The target is the iron-sulfur metabolism associated protein SufE from Actinomycetota: MSDMPPKLAEIVDEFAAAPRDVVLEMLLEFSDEMPPLPAELRGHEGMEQVPECQTQFFLSAEVRPDDTVQTWFDCPPEAPTTRAFAGILAEGLAGATTSEILAVPDDLYSRMGLATAISPLRIRGGTAILARLKRQIRDQQ

The starting binder is a nanobody, numbered sequentially along its chain: DVQLQASGGGSVQAGGSLRLSCVASQNIDEKWLLGWYRQVPGSQRERVALIYRDKIHYAGSVEGRFTISRDNAKNSIYLQMNNLKPEDSAVYYCRAARRGVYWGQGTQVTVSS

Predicted complex (target, then binder):
Amino acid sequence: MSDMPPKLAEIVDEFAAAPRDVVLEMLLEFSDEMPPLPAELRGHEGMEQVPECQTQFFLSAEVRPDDTVQTWFDCPPEAPTTRAFAGILAEGLAGATTSEILAVPDDLYSRMGLATAISPLRIRGGTAILARLKRQIRDQQ
Amino acid sequence: DVQLQASGGGSVQAGGSLRLSCVASQNIDEKWLLGWYRQVPGSQRERVALIYRDKIHYAGSVEGRFTISRDNAKNSIYLQMNNLKPEDSAVYYCRAARRGVYWGQGTQVTVSS
């Protein structure tokens, strides 16, 4: 039985088995692969800033009529760890329903074993991204 | 979905060598986390070797004796095992991870005294 989205669970498993230097390389790949915003969102209209990230980080969640959620993120390339958190969610939550996303543990990034590779400050930023995303979803229910 | 076919196991005297191979059903490239694990009945699988881009990691018990490698053109992962010991006897599994985790079926290695 699945509590969180299956794609995200697969990413968590991949990270949990990796040594620290491999974890850092994997994060850089997720950072590079974070999807760009569509043209209509490049002004950040309707997006929420996440000040806990210590950078110009923006997110939005749209609950669709079929109960799936579309997410969008934007983050400067100069903040690759924070971009990586967004990249992980963009891929891992793709096609997921509201209930699957709300089931994601708040300590996701700690469960991925990132606490040994990434500073507590960066982990708190990632936690805030997830918390604010979930709040946007709850506000649309 | 990726299927992995492991081969190359067998029986060998202590001090001998074996080369394990694992062929993936589709392209594997530098973005894939590749490895070999082993399992003795009644125990959990243990990591033997990993390769990711230019990073290679070995279990301490095999370092200096085993070499992991990859051939992207053949979609293959290898484990060269030298100076084998009875303690190396196990079922060896290849593993590939890229947005999911995929395992080979295992190949038995048996090392006699």

The site is mostly helical and rich in carboxylates, with target Asp21, Glu25, Glu29, Glu33 and Glu91 among the nonpolar Pro19, Val22, Met26 and Phe30. The nanobody meets it with all three CDR loops and a framework arginine. Every structure and every effect on binding described here comes from computation rather than experiment. Each round alters the reference, meaning the best binder so far.

Round 1 makes Glu30Asp/Asp54Thr/Arg95Trp. Binder Glu30 and Asp54 have no stable contact, while Arg95 in CDR3 grazes target Asp13 and Ala17. The set is predicted to be strongly beneficial and becomes the reference. The pose shifts, no new side chain gains a steady partner, and some contacts with target Glu29 and Glu33 disappear, so the contacts do not explain the gain.

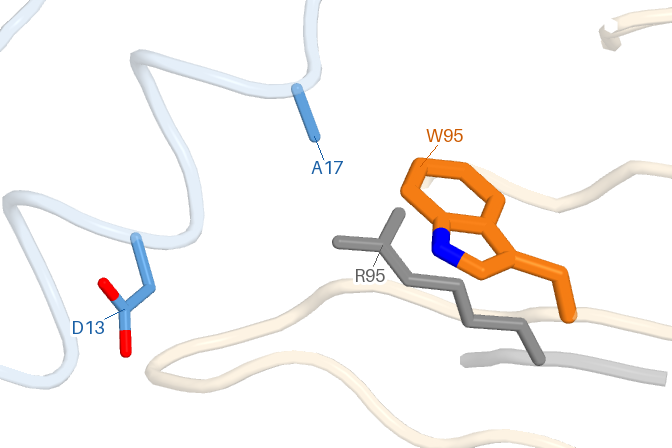
Arg95Trp near target Asp13 and Ala17, with the old side chain gray, the new one orange and target residues blue. Only one of the repeated predictions is pictured each time, with dashes for its possible hydrogen bonds; only those that persist from model to model count as bonds in the text.

Round 2 tries Thr54Asp/Arg98Tyr. Thr54 has no steady partner, and Arg98 only brushes target Glu14. The pair is predicted to be beneficial and is carried forward. Asp54 remains free and Tyr98 still only brushes Glu14, but binder Arg53 gains a salt bridge to target Glu29, suggesting an indirect benefit.

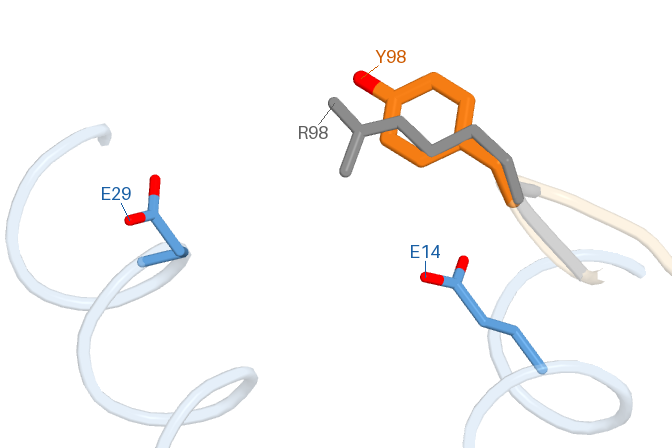
Arg98Tyr with target Glu14 and Glu29.

Round 3 is Tyr52Lys/Val101Ala. Tyr52 in CDR2 lies against target Val22, Glu25 and Met26, and Val101 rests on target Asp13. These changes are predicted to be strongly deleterious, and the reference stands. Lys52 keeps those neighbors and adds a salt bridge to target Glu29, but Ala101 loses its contact, and CDR3 also gives up interactions with target Glu10, Ile11 and Glu14. An extra charge pair apparently cannot repay a loosened CDR3.

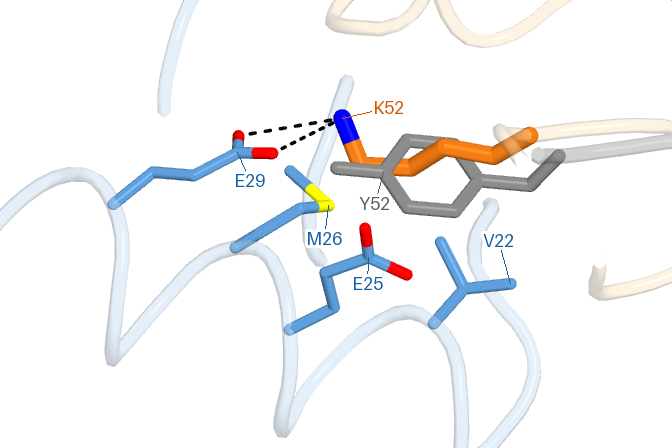
Tyr52Lys with target Val22, Glu25, Met26 and Glu29.

In round 4, Leu50Pro/Tyr52Asn/Arg53Asn replaces that same tyrosine, a leucine touching target Pro19, and an arginine paired with target Glu25 and Glu29. Predicted to be strongly deleterious, the set is dropped. No reliable pose emerges. Plausibly, CDR2 loses too much nonpolar surface and charge at once, while proline restricts its backbone.

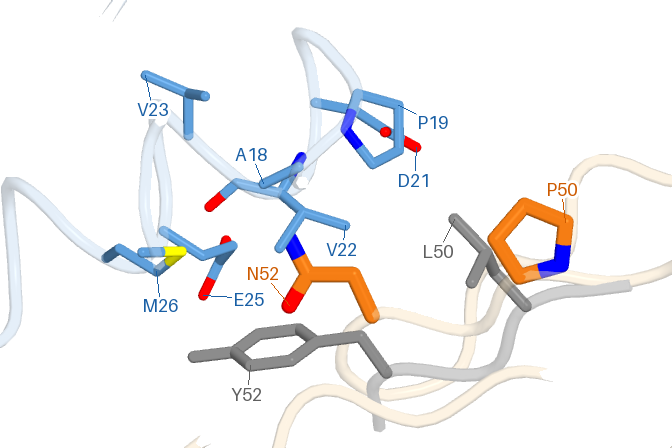
Tyr52Asn and Leu50Pro laid onto the reference pose, near target Pro19, Val22, Glu25 and Met26.

Round 5 brings Lys55His/Trp95Met/Val101Asn. Lys55 touches target Asp21 and forms a salt bridge with Glu25, Trp95 by now rests on target Ala17, and Val101 meets target Asp13. The prediction is strongly deleterious, so nothing is kept. His55 and Asn101 form hydrogen bonds to Asp21 and the Asp13 backbone, respectively, but the salt bridge goes and Met95 finds no stable contact. Because polar groups must shed water to pair, the new bonds may return less than was lost.

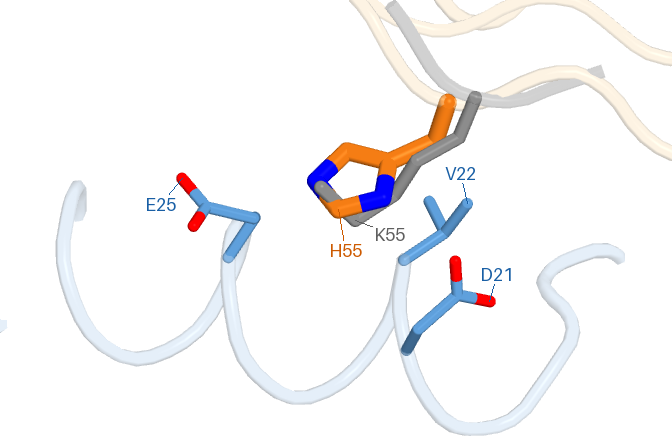
Lys55His with target Asp21, Val22 and Glu25.

Round 6 tests Trp95Phe/Gly100Ser. Trp95 covers target Ala17, and Gly100 shares a backbone-to-backbone hydrogen bond with target Glu10. The pair is predicted to be highly deleterious and is discarded. The binder cannot be placed with confidence. Glycine may permit a loop shape that serine disfavors, though the smaller ring at 95 could also be responsible.

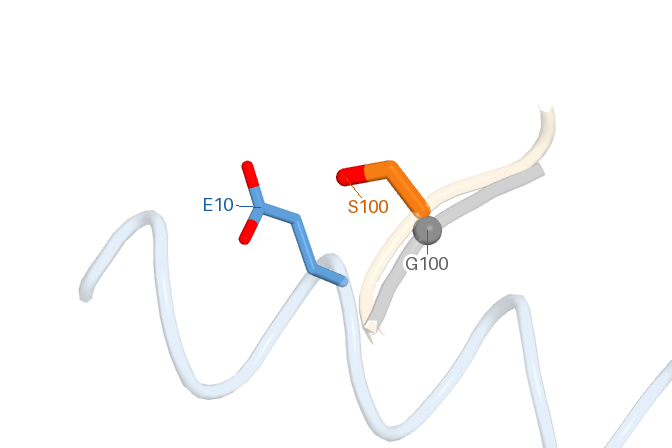
Gly100Ser laid onto the reference pose, beside target Glu10.

Round 7 makes Tyr52Val/Arg99Tyr. Tyr52 spans target Val22, Glu25 and Met26. Arg99 lies against target Ile11 and Phe30 and forms salt bridges with Glu14, Glu33 and Glu91. The reference stays, as the variant is predicted to be strongly deleterious. In a different pose, Val52 touches only Met26, and Tyr99 moves to target Asp13, Ala16 and Ala17. A neutral ring probably cannot replace arginine's long, positively charged arm in that acidic cluster.

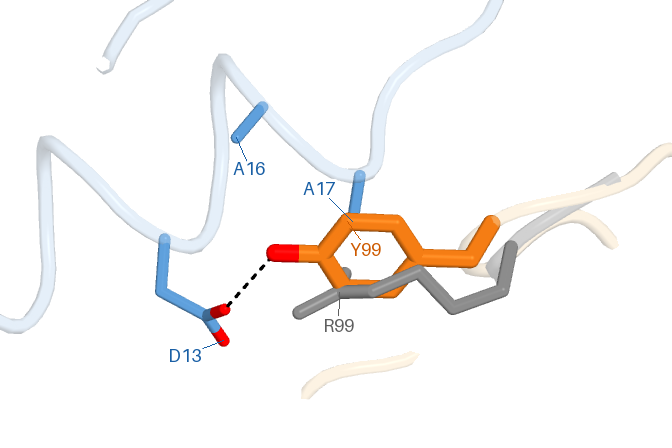
Arg99Tyr with target Asp13, Ala16 and Ala17, the old binder laid onto the new pose.

Round 8 combines Lys31Arg/Tyr52His/Val101Thr. Lys31 in CDR1 touches target Glu29 and pairs with Glu33, while Tyr52 and Val101 sit as before. This too is predicted to be strongly deleterious and is set aside. Arg31 preserves the lysine's contacts, but His52 loses target Met26 and Thr101 hardly reaches target Asp13. Poorer packing at these two positions is the likelier cause.

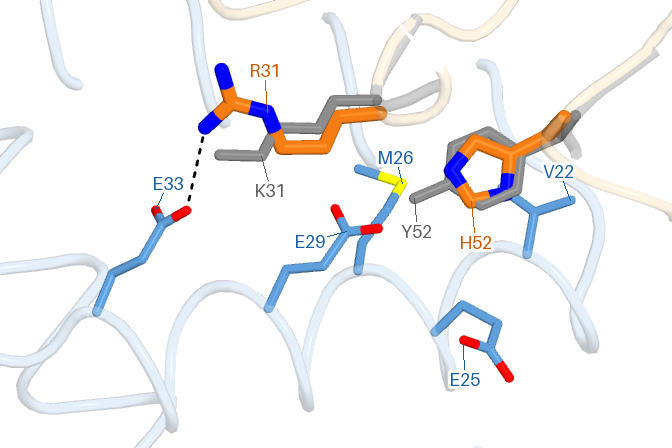
Tyr52His and Lys31Arg with target Val22, Glu25, Met26, Glu29 and Glu33.

Round 9, Tyr52Phe/Ala97Val/Arg99Ile, alters the tyrosine over target Met26, an alanine against target Glu14, and the arginine in the acidic cluster. A large deleterious effect is predicted, and the reference is unchanged. There is no dependable pose. Losing the charge at 99 is a plausible cause, so the round cannot tell us whether phenylalanine alone would serve at 52.

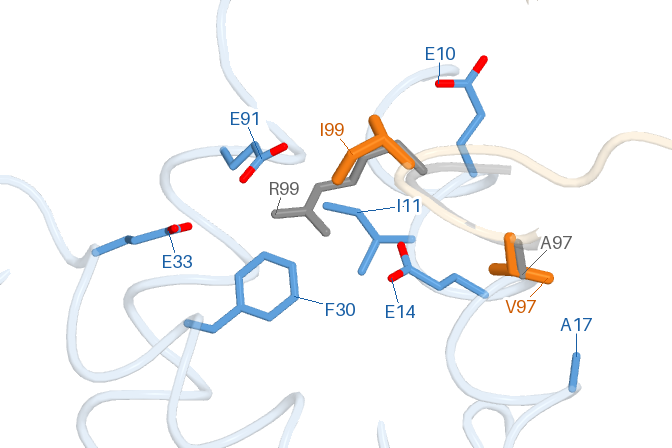
Arg99Ile and Ala97Val laid onto the reference pose, near target Ile11, Glu14, Phe30, Glu33 and Glu91.

Round 10 tries Arg53Lys/Asp54Thr/Lys55Ile. Arg53 pairs with target Glu25 and Glu29, Asp54 has no steady partner, and Lys55 touches target Asp21 and pairs with Glu25. The set is predicted to be beneficial and becomes the reference. Lys53 lies against Glu29 and keeps that salt bridge, Thr54 stays free, and Ile55 settles on target Asp21 and Val22. Nonpolar contact with Val22 may outweigh the lost salt bridges to Glu25. Removing Asp54's negative charge near an acidic surface could also help, although the gain in round 2 came with the reverse change.

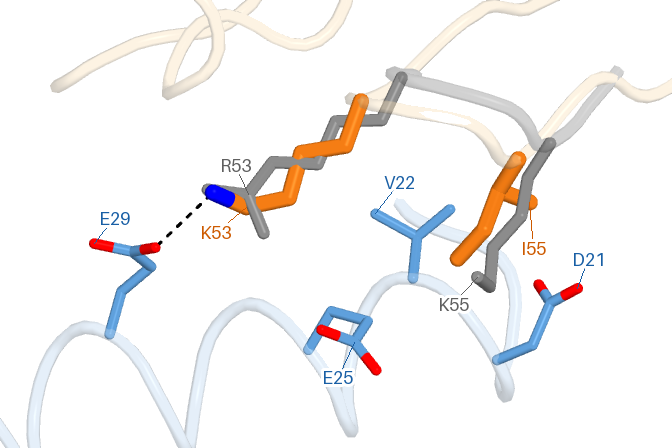
Lys55Ile and Arg53Lys with target Asp21, Val22, Glu25 and Glu29.

Round 11 is Lys53Arg/Ile55Arg/Tyr98Arg. Lys53 holds target Glu29, Ile55 covers target Asp21 and Val22, and Tyr98 grazes target Glu14. The changes are predicted to be strongly deleterious and are rejected. The contacts rearrange: Arg53 pairs with target Glu14 and Glu91, Arg55 with target Glu25 and Asp32, and Arg98 with target Glu10. Meanwhile, position 55 leaves Val22 and binder Arg99 loses target Ile11. The new salt bridges seem to come at the expense of a better fit.

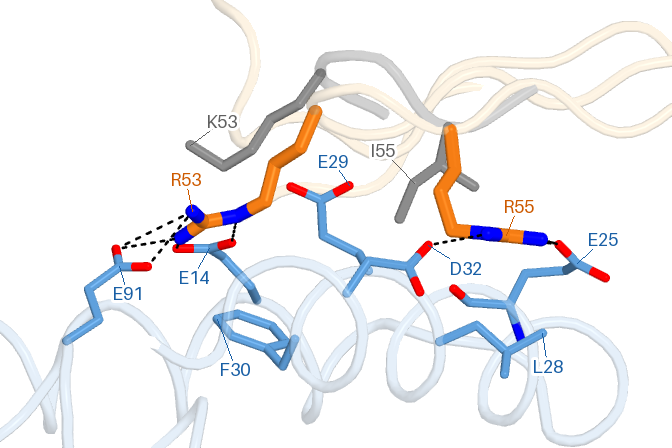
Ile55Arg and Lys53Arg with target Glu14, Glu25, Glu29, Asp32 and Glu91, the old binder laid onto the new pose.

In round 12, Tyr52Gly/Gly100Leu replaces the ring on target Val22, Glu25 and Met26 and the glycine bonded to target Glu10. The pair, predicted to be highly deleterious, is not kept. The pose is uncertain, but stripping away a packing surface and crowding a close backbone approach could each be costly.

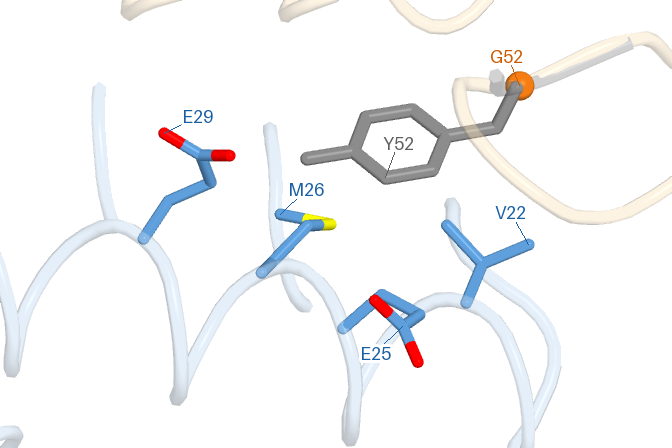
Tyr52Gly laid onto the reference pose, with target Val22, Glu25, Met26 and Glu29.

Round 13 makes Ile55Ser/His57Tyr/Tyr98Arg. Ile55 and Tyr98 sit as before, while His57 touches target Pro19 and hydrogen-bonds to Asp21. The effect is predicted to be strongly deleterious, leaving the reference in place. Ser55 hydrogen-bonds to target Glu25, Tyr57 has no lasting contact, and Arg98 pairs with target Glu29 as binder Lys53 loses that salt bridge. CDR2 appears to surrender packing for little return.

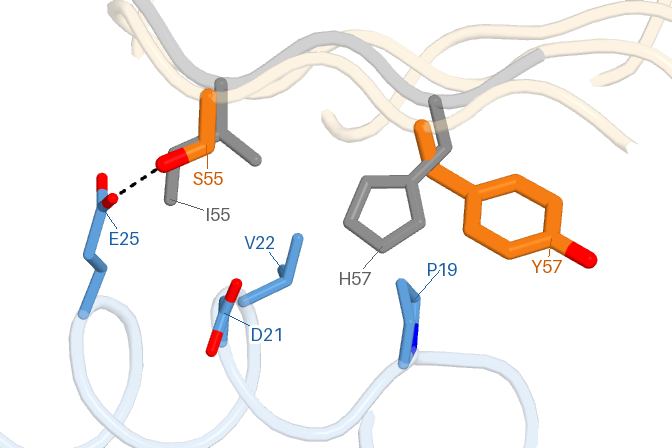
Ile55Ser and His57Tyr with target Pro19, Asp21, Val22 and Glu25.

Round 14 tests Ile55Ser/Ala97Leu, at residues resting on target Asp21 and Val22 and on target Glu14, respectively. It is predicted to be strongly deleterious and is dropped. No convincing pose is found. Serine offers little nonpolar surface, and leucine may be too bulky where alanine fits, as valine may have been in round 9.

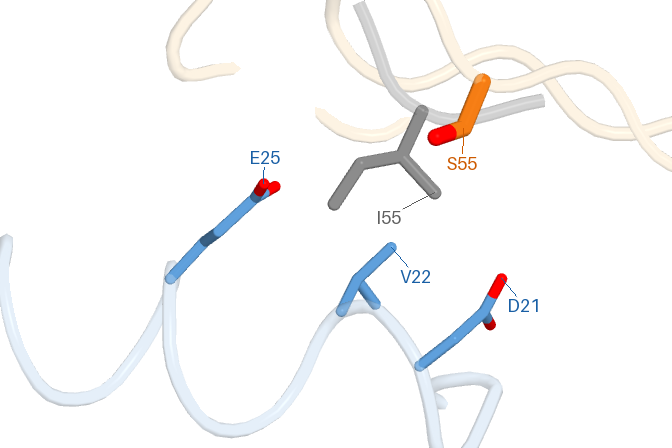
Ile55Ser with target Asp21, Val22 and Glu25.

Round 15 brings Lys53Gly/Tyr98Met/Arg99Tyr. Lys53 pairs with target Glu29, Tyr98 skims target Glu14, and Arg99 engages target Glu14, Glu33 and Glu91. Together the changes are predicted to be strongly deleterious, and the reference holds. The binder has no reliable placement, plausibly because both CDR2 and CDR3 lose a positive anchor.

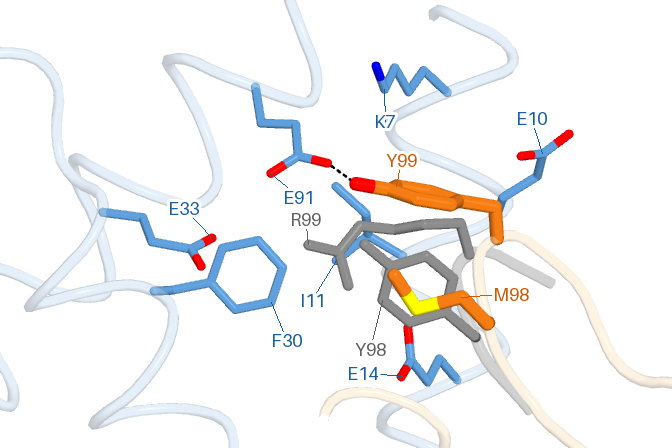
Arg99Tyr and Tyr98Met near target Glu10, Ile11, Glu14, Phe30, Glu33 and Glu91.

The best design overall is the reference from round 10: DVQLQASGGGSVQAGGSLRLSCVASQNIDDKWLLGWYRQVPGSQRERVALIYKTIIHYAGSVEGRFTISRDNAKNSIYLQMNNLKPEDSAVYYCWAAYRGVYWGQGTQVTVSS

It carries Glu30Asp/Arg53Lys/Asp54Thr/Lys55Ile/Arg95Trp/Arg98Tyr, has a confidently modelled interface, and is predicted to bind far better than the starting nanobody.

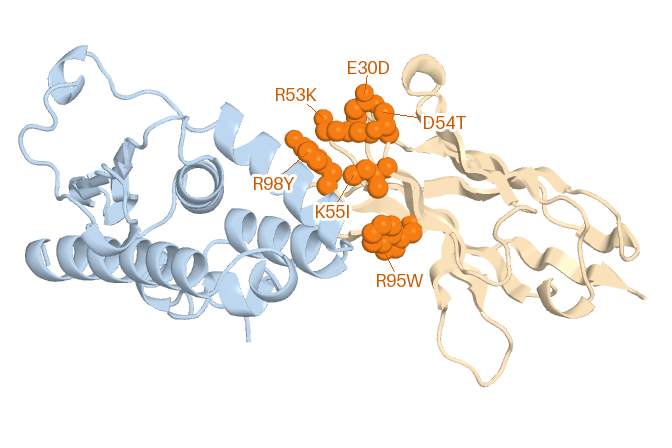
The whole final complex, with the target pale blue, the binder pale orange and the side chains that differ from the start as orange spheres.

Against this target, the predictions favor well-placed positive charges supported by close packing, although no change was tested alone. The charges are binder Arg99 among target Glu14, Glu33 and Glu91, Lys31 at target Glu33, and Lys53 at target Glu29. In CDR2, the favored packing comes from Tyr52 across target Val22, Glu25 and Met26, nonpolar Leu50 and Ile55 on target Pro19 and Val22, and His57 with its hydrogen bond to target Asp21. In CDR3, it comes from a large Trp95 on target Ala17, a small Ala97 at target Glu14, Gly100 against the backbone of target Glu10, and a nonpolar Val101 on target Asp13.

The predictions disfavor designs that replace Tyr52 or Arg99, enlarge binder positions 97 or 100, or trade packing for extra hydrogen bonds and salt bridges, even on so acidic a surface.